Substitutions in a nanobody modelled against a Chitinophaga secreted protein

The target was a secreted protein (Por secretion system target) from Chitinophaga.

Target sequence: MDQWSFILVASQLAGIFSVGEKAYTIRQDGAYANRFEISVAGDKVRGPVILTVLNDQHIPVRIIPFEPSSFASAQKVQLTGLPSGKYIFNFSLTGKAGEKAFEIRQE

Starting nanobody, numbered sequentially along the chain: QVQLQESGGGLVQAGGSLRLSCAASGSISSMARVGWYRQAPGKQRELVAHSILGVVTYYADSVKGRFTISRDNAKNTVYLQMNSLKPEDTAVYYCNAIRLLRGDGVQHYWGQGTQVTVSS

Computed backbone of the complex, before any changes:
């Protein structure tokens, strides 16, 4: 197993992003495609945490700042009011950001 | 209601510099995000740079190390400093700002664009 094997496994089980960003995972709900759970690995989160959701033209449609201390547990996000389609999630943790695309479907 | 107006475009030789300005008619300090896009003839618009909540800064790979986004809240102005310009940077440049709305939504504001032409 290479340096990212355990993060890779978690990412693939739930459509989770950020293979190279072992400090966090984004899991899309299997039943509700507009619901996501964000977990941050490790003991504590320091500094600003921001989720930016961009459309396929890289225009932000949601900007969600989080209190760092709230990541003592997984954070749940539901993205209502967006047309069904592909979106880019940019998750910024302590000045480093990762990007991953998800298909959002509204019911 | 905020209106954005770009200025500072023009014709410049390759290797030169320009500073674009984006003046806002209202408070820019309340904007969660400021950004610059560009569109060359016959191409899709692309994100050049943005700054979100003063924490996240992004630059397209093609401009990293050459372009710098900044803002002056007292002057309600967003800037794009463009150094070491290349002919490939020729485009109309658009300023964008985003205010967070109550709930989950955002309000976008766009400028009309300013032409940048880099001659070889």
């Amino acid at each position: 197993m290479d340096q990212w094997s355990f993060i890779l496994v978690a990412s693939q089980l739930a459509g989770i992003f950020s293979v190279g960003e072992k400090a966090y995972t984004i899991r899309q709900d299997g039943a509700y495609a507009n619901r996501f759970e964000i977990s941050v690995a490790g003991d504590k989160v320091r500094g600003p945490v921001i989720l930016t959701v961009l459309n396929d033209q890289h225009i932000p449609v949601r900007i969600i700042p989080f209190e760092p201390s709230s990541f003592a547990s997984a954070q749940k996000v539901q993205l209502t009011g967006l047309p069904s389609g592909k979106y880019i999630f940019n998750f910024s943790l302590t000045g480093k950001a990762g990007e991953k695309a998800f298909e959002i479907r509204q019911e | 209601q905020v209106q954005l107006q770009e200025s500072g475009g023009g014709l410049v030789q390759a290797g030169g510099s320009l500073r674009l300005s984006c003046a806002a008619s209202g408070s820019i300090s309340s904007m969660a995000r400021v950004g610059w896009y560009r569109q060359a003839p016959g191409k899709q618009r692309e994100l050049v740079a943005h700054s979100i909540l003063g924490v996240v800064t992004y630059y397209a790979d093609s401009v990293k190390g050459r372009f710098t986004i900044s803002r002056d809240n007292a002057k309600n102005t967003v800037y794009l400093q463009m150094n070491s310009l290349k002919p490939e940077d020729t485009a109309v440049y658009y300023c964008n700002a985003i205010r967070l709305l109550r709930g989950d939504g955002v309000q976008h504001y766009w400028g009309q664009g300013t032409q940048v032409t880099v001659s070889s």

All structures and effects on binding described here were estimates from structure prediction, and none was measured.

The first mutant combined Ile52Leu and Leu53His in CDR2 of the nanobody. Ile52 had rested against target Thr52 and Ile63, and Leu53 against target Ile50 and Pro65. Relative to the starting design, the initial baseline, the predicted outcome was a large loss. The mutant could not be placed reliably on the target. Polar histidine may have suited this nonpolar patch poorly, although the reshaped side chain at 52 could also have contributed.

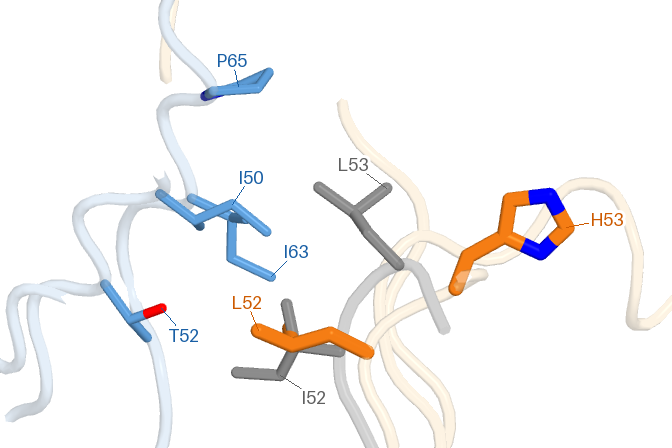
Ile52Leu and Leu53His overlaid on the earlier pose near target Ile50, Thr52, Ile63 and Pro65, with old side chains gray, new ones orange and target residues blue. Here and below, any dashes link polar atoms that lie close in one sampled model; the text counts only contacts that most of the models share.

Ile98Arg, Leu100Ser and Asp104Gly were introduced together in CDR3. Ile98 had contacted target Pro60 and Leu100 target Ile63, while Asp104 lay against target Arg62 and hydrogen-bonded to it through the backbone. Predicted affinity stood far below that of the baseline. No dependable pose emerged, possibly because charged and polar side chains had replaced hydrophobic ones facing nonpolar target residues.

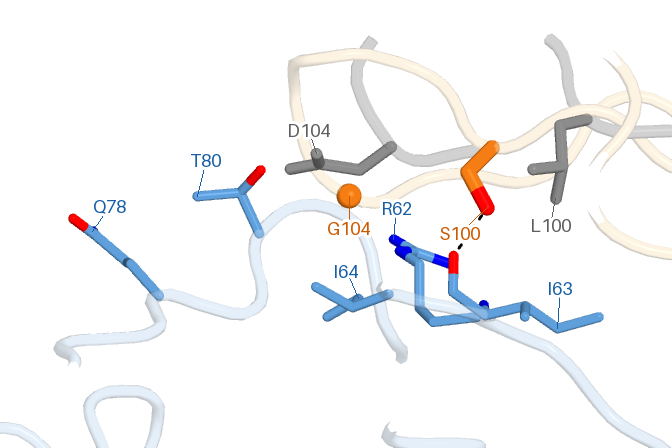
Asp104Gly and Leu100Ser with target Arg62, Ile63 and Ile64.

Leu53Val shortened the side chain facing target Ile50 and Pro65, and Asp104Ala removed the acid beside target Arg62. With these substitutions, the baseline was expected to remain much the better binder. The binding mode was uncertain, but valine may have been too short to cover the patch that leucine reached.

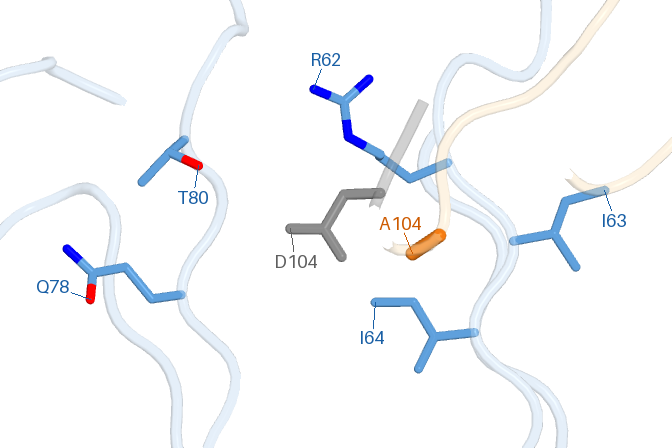
Asp104Ala with target Arg62, Ile63 and Ile64.

Another mutant carried Leu53Ala, Val55Asp and Ile98Tyr. Leu53 had met target Ile50 and Pro65, Val55 target Pro48 and Ile50, and Ile98 target Pro60. The modelled complex appeared far less stable than the baseline. Its geometry was unresolved, so the cause was open: lost hydrophobic surface at 53, a charge facing nonpolar residues at 55 and crowding at 98 were all plausible.

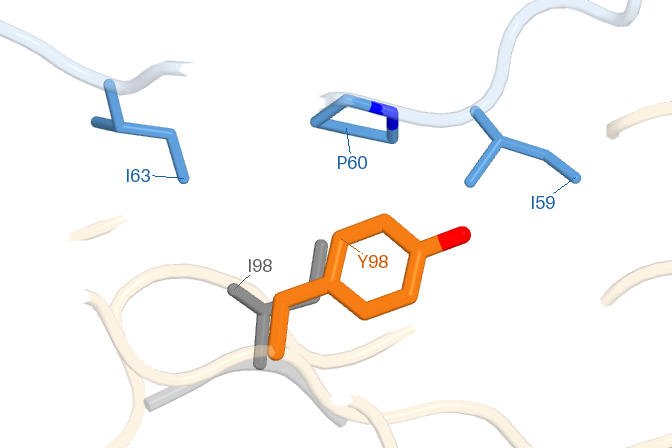
Ile98Tyr overlaid on the earlier pose near target Ile59, Pro60 and Ile63.

Leu53Phe and Val55Ile enlarged the side chains over target Ile50, Pro65 and Pro48, while Asp104Gly removed the one against target Arg62. The computed outcome was a gain, and this mutant became the baseline. Phe53 retained the partners of leucine, Ile55 contacted only Pro48, and nanobody Val56 left target Ile50. Gly104 formed a backbone-to-backbone hydrogen bond with target Ile63, while Leu100 added target Pro65 and Val106 added target Arg62 and Ile63. Glycine may have let CDR3 settle closer to the target strand, though its share of the gain was not isolated.

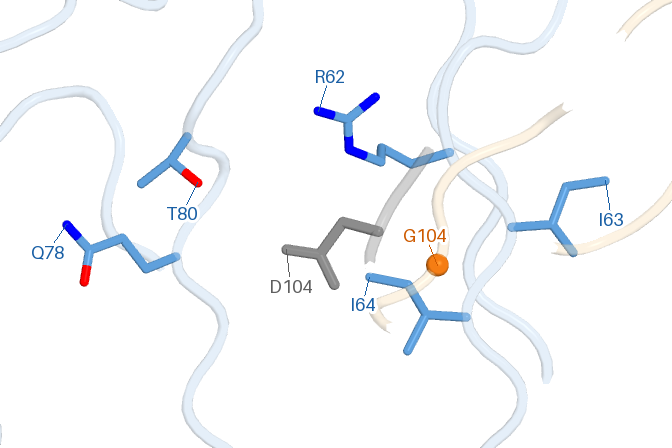
Asp104Gly with target Arg62, Ile63 and Ile64.

Phe53Tyr was paired with Leu100Pro. Phe53 had covered target Ile50 and Pro65, and Leu100 target Ile63 and Pro65. Computed affinity fell well below that of the baseline. Tyr53 kept only Ile50 and Pro100 made no persistent contact, although nanobody Ala32 now reached target Ile63. Proline probably withdrew useful hydrophobic packing and constrained the loop, and any cost of the tyrosine hydroxyl could not be separated from this.

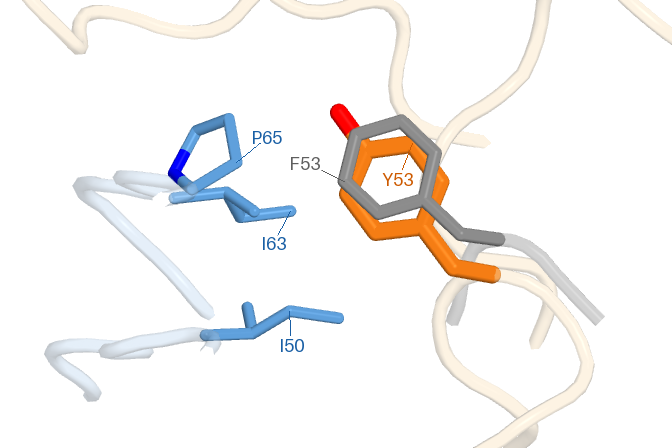
Phe53Tyr with target Ile50, Ile63 and Pro65.

Arg33Gln altered the CDR1 residue lying on target Pro60, and Leu100Phe the CDR3 residue on target Ile63 and Pro65. The baseline was predicted to outperform this mutant by a wide margin. No trustworthy pose was obtained. Glutamine offered less aliphatic surface than arginine, and a rigid ring may have fitted poorly in place of leucine.

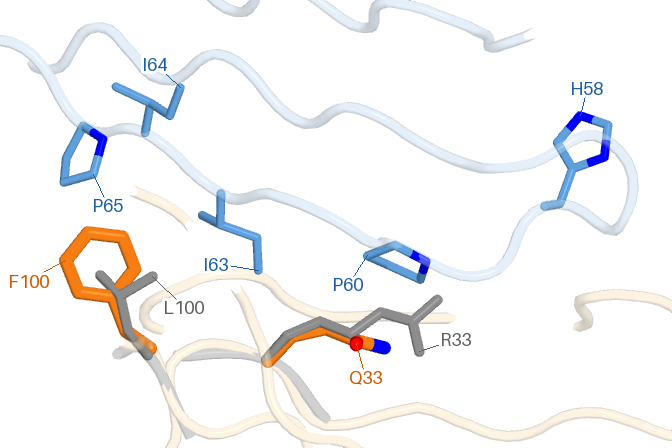
Leu100Phe and Arg33Gln overlaid on the earlier pose near target Pro60, Ile63 and Pro65.

Ile55Leu and Val106Ser followed. Ile55 had touched target Pro48, and Val106 had spanned target Val61, Arg62 and Ile63. The predicted complex appeared much less stable than the baseline. Its arrangement was uncertain, but serine was the more drastic change chemically and may have left that stretch of strand without a hydrophobic partner.

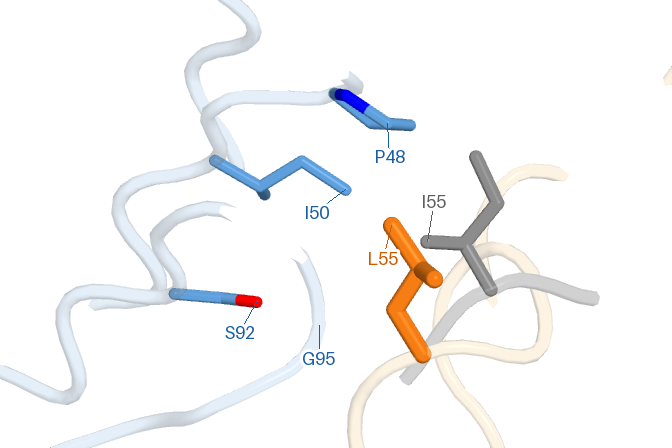
Ile55Leu with target Pro48, Ile50, Ser92 and Gly95.

Ile55Met, Gly104Tyr and Val106Leu changed, respectively, the contact with target Pro48, the residue hydrogen-bonded to the target Ile63 backbone and the packing on target Val61 through Ile63. Against the baseline, the predicted result was a loss. Met55 kept Pro48, Leu106 extended to target Pro60, Phe53 gained target Ile63 and Val56 gained target Ser92. Tyr104, however, lay against target Arg62 without the backbone bond, suggesting that the extra packing did not make up for it.

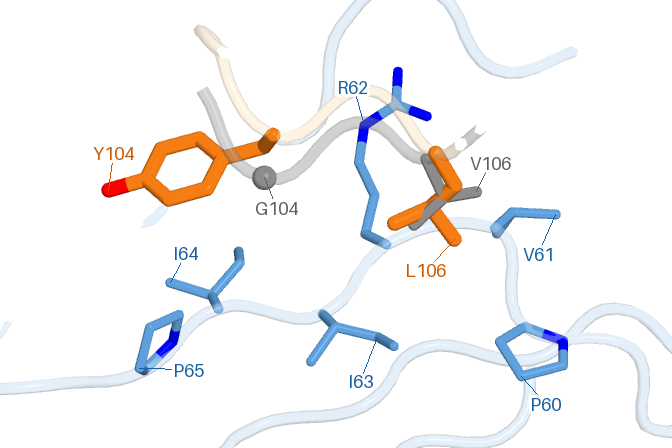
Val106Leu and Gly104Tyr with target Pro60, Val61, Arg62 and Ile63.

Arg33Ile and Ile98Val replaced two nanobody residues that both rested on target Pro60. Predicted affinity rose above that of the baseline, and both substitutions were carried forward. Ile33 contacted target Pro60 and Ile63, which Val98 only grazed. In CDR2, Phe53 exchanged target Pro65 for Ile63, Val56 reached target Gly95 and Ala97, and Ile52 drew away from target Thr52. A branched hydrophobe at 33 plausibly suited this nonpolar surface better than arginine, with the smaller valine perhaps making room.

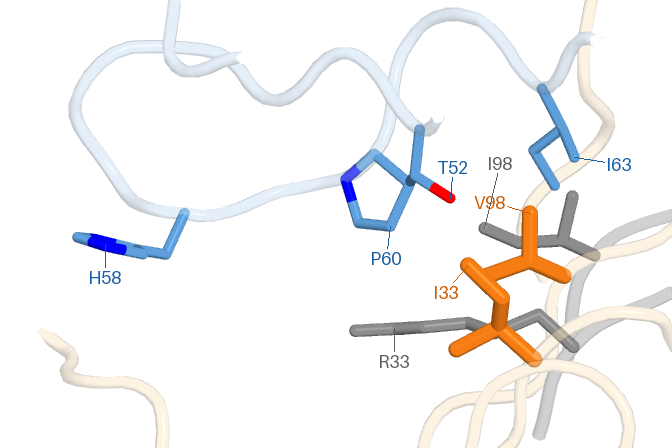
Arg33Ile and Ile98Val with target Thr52, His58, Pro60 and Ile63.

Gly104Val and Val106Leu were then combined. Gly104 had supplied the backbone bond to target Ile63, and Val106 had lain along target Val61 through Ile63. The baseline was expected to remain the better binder. Leu106 again added target Pro60, while Val104 leaned on target Arg62 and lacked the bond. Leu100 lost target Pro65, and Val56 moved from target Ala97 to Ser92. Branched valine may have disfavored the loop shape available to glycine, although Leu106 was common to this loss and the one with Tyr104.

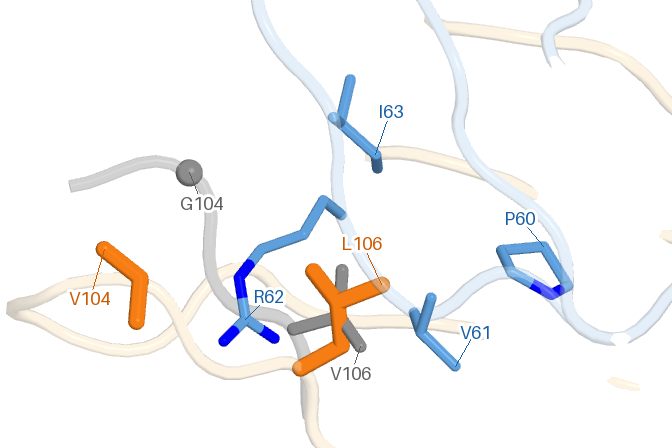
Val106Leu and Gly104Val with target Pro60, Val61, Arg62 and Ile63.

Leu100Phe enlarged the side chain on target Ile63 and Pro65, while Val106Ala trimmed the one on target Val61 through Ile63. The modelled complex appeared less stable than the baseline. Ala106 kept only Val61, and Phe100 lay over Val61 through Ile63 instead of reaching Pro65. Gly104 traded its bond with target Ile63 for one to Arg62, Ile52 gained target Ile50, and Val56 shifted from target Ala97 to Ser92. The ring seemed to fill the vacated space at the cost of the backbone pairing.

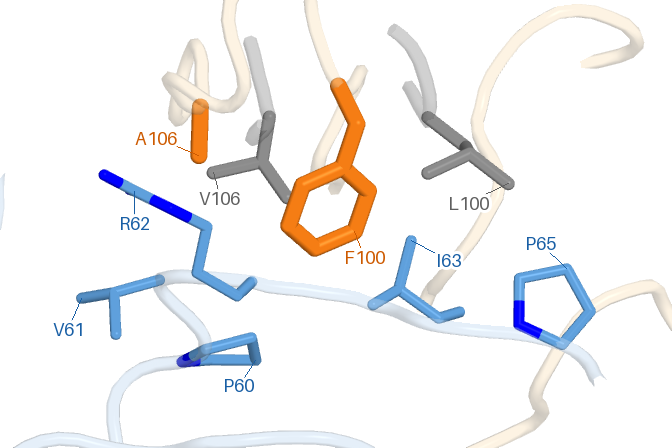
Leu100Phe and Val106Ala with target Val61, Arg62, Ile63 and Pro65.

Val98Pro and Leu100Glu were tested next. Val98 had only brushed target Pro60 and Ile63, whereas Leu100 sat against target Ile63 and Pro65. The computed outcome was a large loss relative to the baseline. Pro98 packed on Pro60 and Ile63, and Glu100 retained the partners of leucine, but Ile33 lost target Pro60, Phe53 target Ile63 and Ile55 target Pro48. A carboxylate on a nonpolar patch was probably costly, and proline may have distorted the base of CDR3.

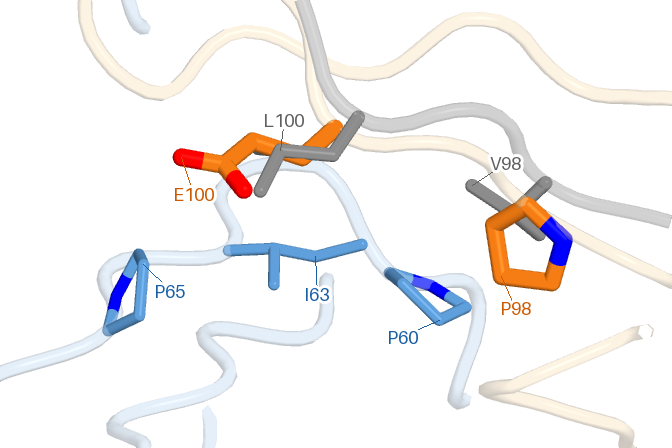
Leu100Glu and Val98Pro with target Pro60, Ile63 and Pro65.

A further mutant carried Phe53Gly, Val56Leu and Gly104Pro. Phe53 had contacted target Ile50 and Ile63, Val56 target Gly95 and Ala97, and Gly104 the target Ile63 backbone. Modelled affinity stood far below that of the baseline. Gly53 made no lasting contact, and Pro104, which has no amide hydrogen, packed on and hydrogen-bonded to target Arg62 instead of Ile63. Leu56 added target Ser92 and Lys96, and nanobody Tyr58 bonded to target Glu99, but these additions apparently could not replace the ring and the backbone pairing.

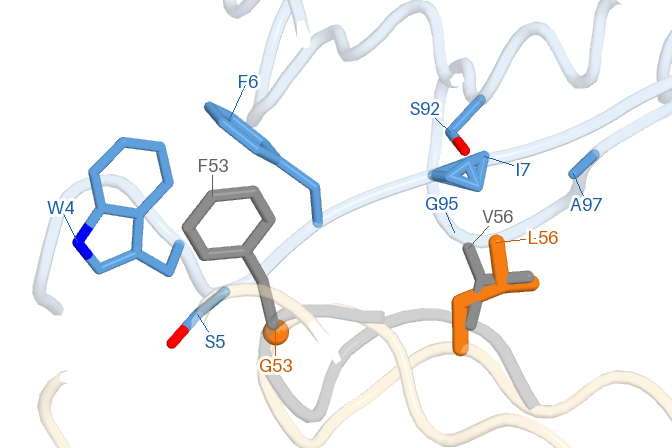
Val56Leu and Phe53Gly with target residues including Ser92, Gly95 and Ala97.

Ile52Gly removed a side chain in marginal contact with target Ile50, Thr52 and Asn90, and Leu100Ile reshaped the one on target Ile63 and Pro65. The baseline was predicted to be much the stronger binder. Gly52 had no stable partner, Ile100 kept only Ile63, Ile55 lost target Pro48 and Val56 lost target Gly95. Ile52 may have supported the shape of CDR2 despite its sparse contacts, and isoleucine at 100 seemed to lack the reach of leucine.

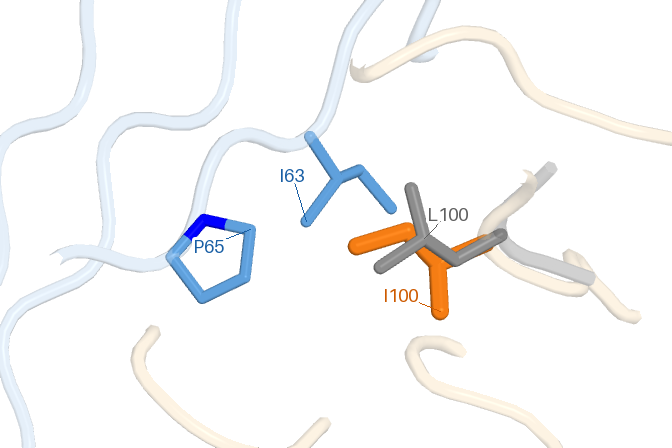
Leu100Ile with target Ile63 and Pro65.

Tyr58Ser in CDR2 and Gly105Glu in CDR3 changed peripheral residues. Tyr58 had grazed target Glu99, and Gly105 target Val61 and Arg62. The computed complex appeared more stable than the baseline, which this mutant replaced. Glu105 formed a salt bridge with target Arg62, while Ser58 made only slight contact with target Asn90. The charge pair was the likelier source of the gain, though neither substitution was examined alone.

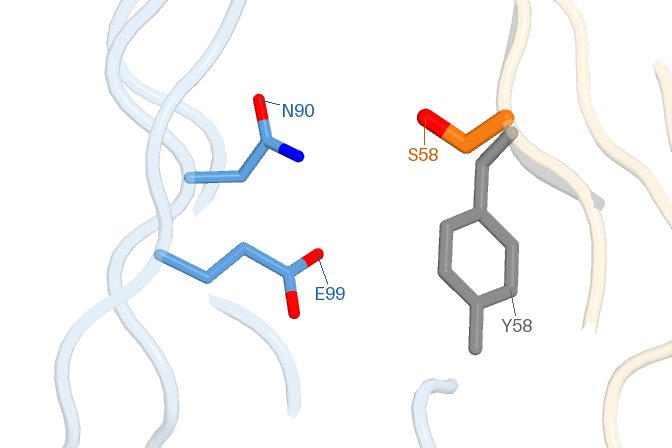
Tyr58Ser with target Asn90 and Glu99.

Ile55Tyr and Gly104Asn changed the residues contacting target Pro48 and the target Ile63 backbone. The predicted outcome was essentially neutral, and the baseline was retained. Tyr55 stayed on Pro48, and Asn104 preserved the backbone bond while packing on target Ile63 and Ile64. Val56 lost target Ala97. Asparagine, like glycine, tolerates unusual backbone angles, which may explain why it kept a bond absent with tyrosine, valine or proline.

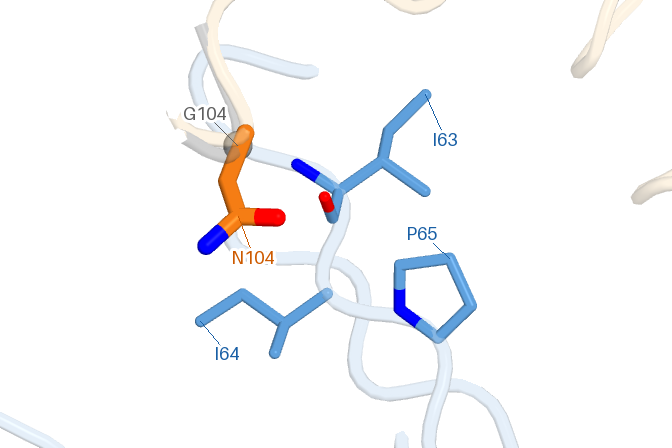
Gly104Asn with target Ile63, Ile64 and Pro65.

The best design therefore carried Arg33Ile, Leu53Phe, Val55Ile, Tyr58Ser, Ile98Val, Asp104Gly and Gly105Glu. It had a confidently modelled interface and was predicted to bind far better than the starting nanobody.

Final sequence: QVQLQESGGGLVQAGGSLRLSCAASGSISSMAIVGWYRQAPGKQRELVAHSIFGIVTSYADSVKGRFTISRDNAKNTVYLQMNSLKPEDTAVYYCNAVRLLRGGEVQHYWGQGTQVTVSS

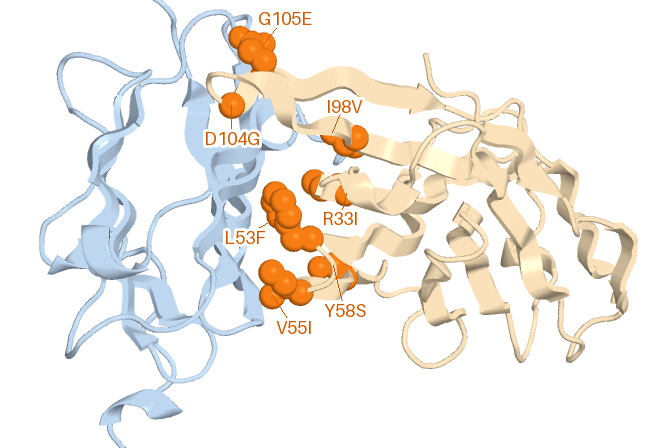
The final complex, with the target pale blue, the nanobody pale orange and side chains differing from the start as orange spheres.

Overall, the predictions favored hydrophobic coverage of target Ile63 and its surroundings: isoleucine at nanobody position 33 over target Pro60, phenylalanine at 53 over target Ile50, leucine at 100 reaching target Pro65, and valine at 106 along target Val61 through Ile63. They also favored glycine or asparagine at 104 for backbone pairing with target Ile63, and glutamate at 105 opposite target Arg62. Position 55 accommodated isoleucine or tyrosine against target Pro48. Nanobody Tyr37, Leu47, His108 and Trp110 held the target loop from His58 to Pro60 but were never varied.

The predictions disfavored small or polar residues at 53, glycine at 52, proline in the CDR3 positions tried, and substitutions at 104 that gave up the backbone bond. Every replacement of Leu100 or Val106 also accompanied a predicted loss, even when it added contacts. Because substitutions were always made in combination, these preferences for individual positions remained inferences.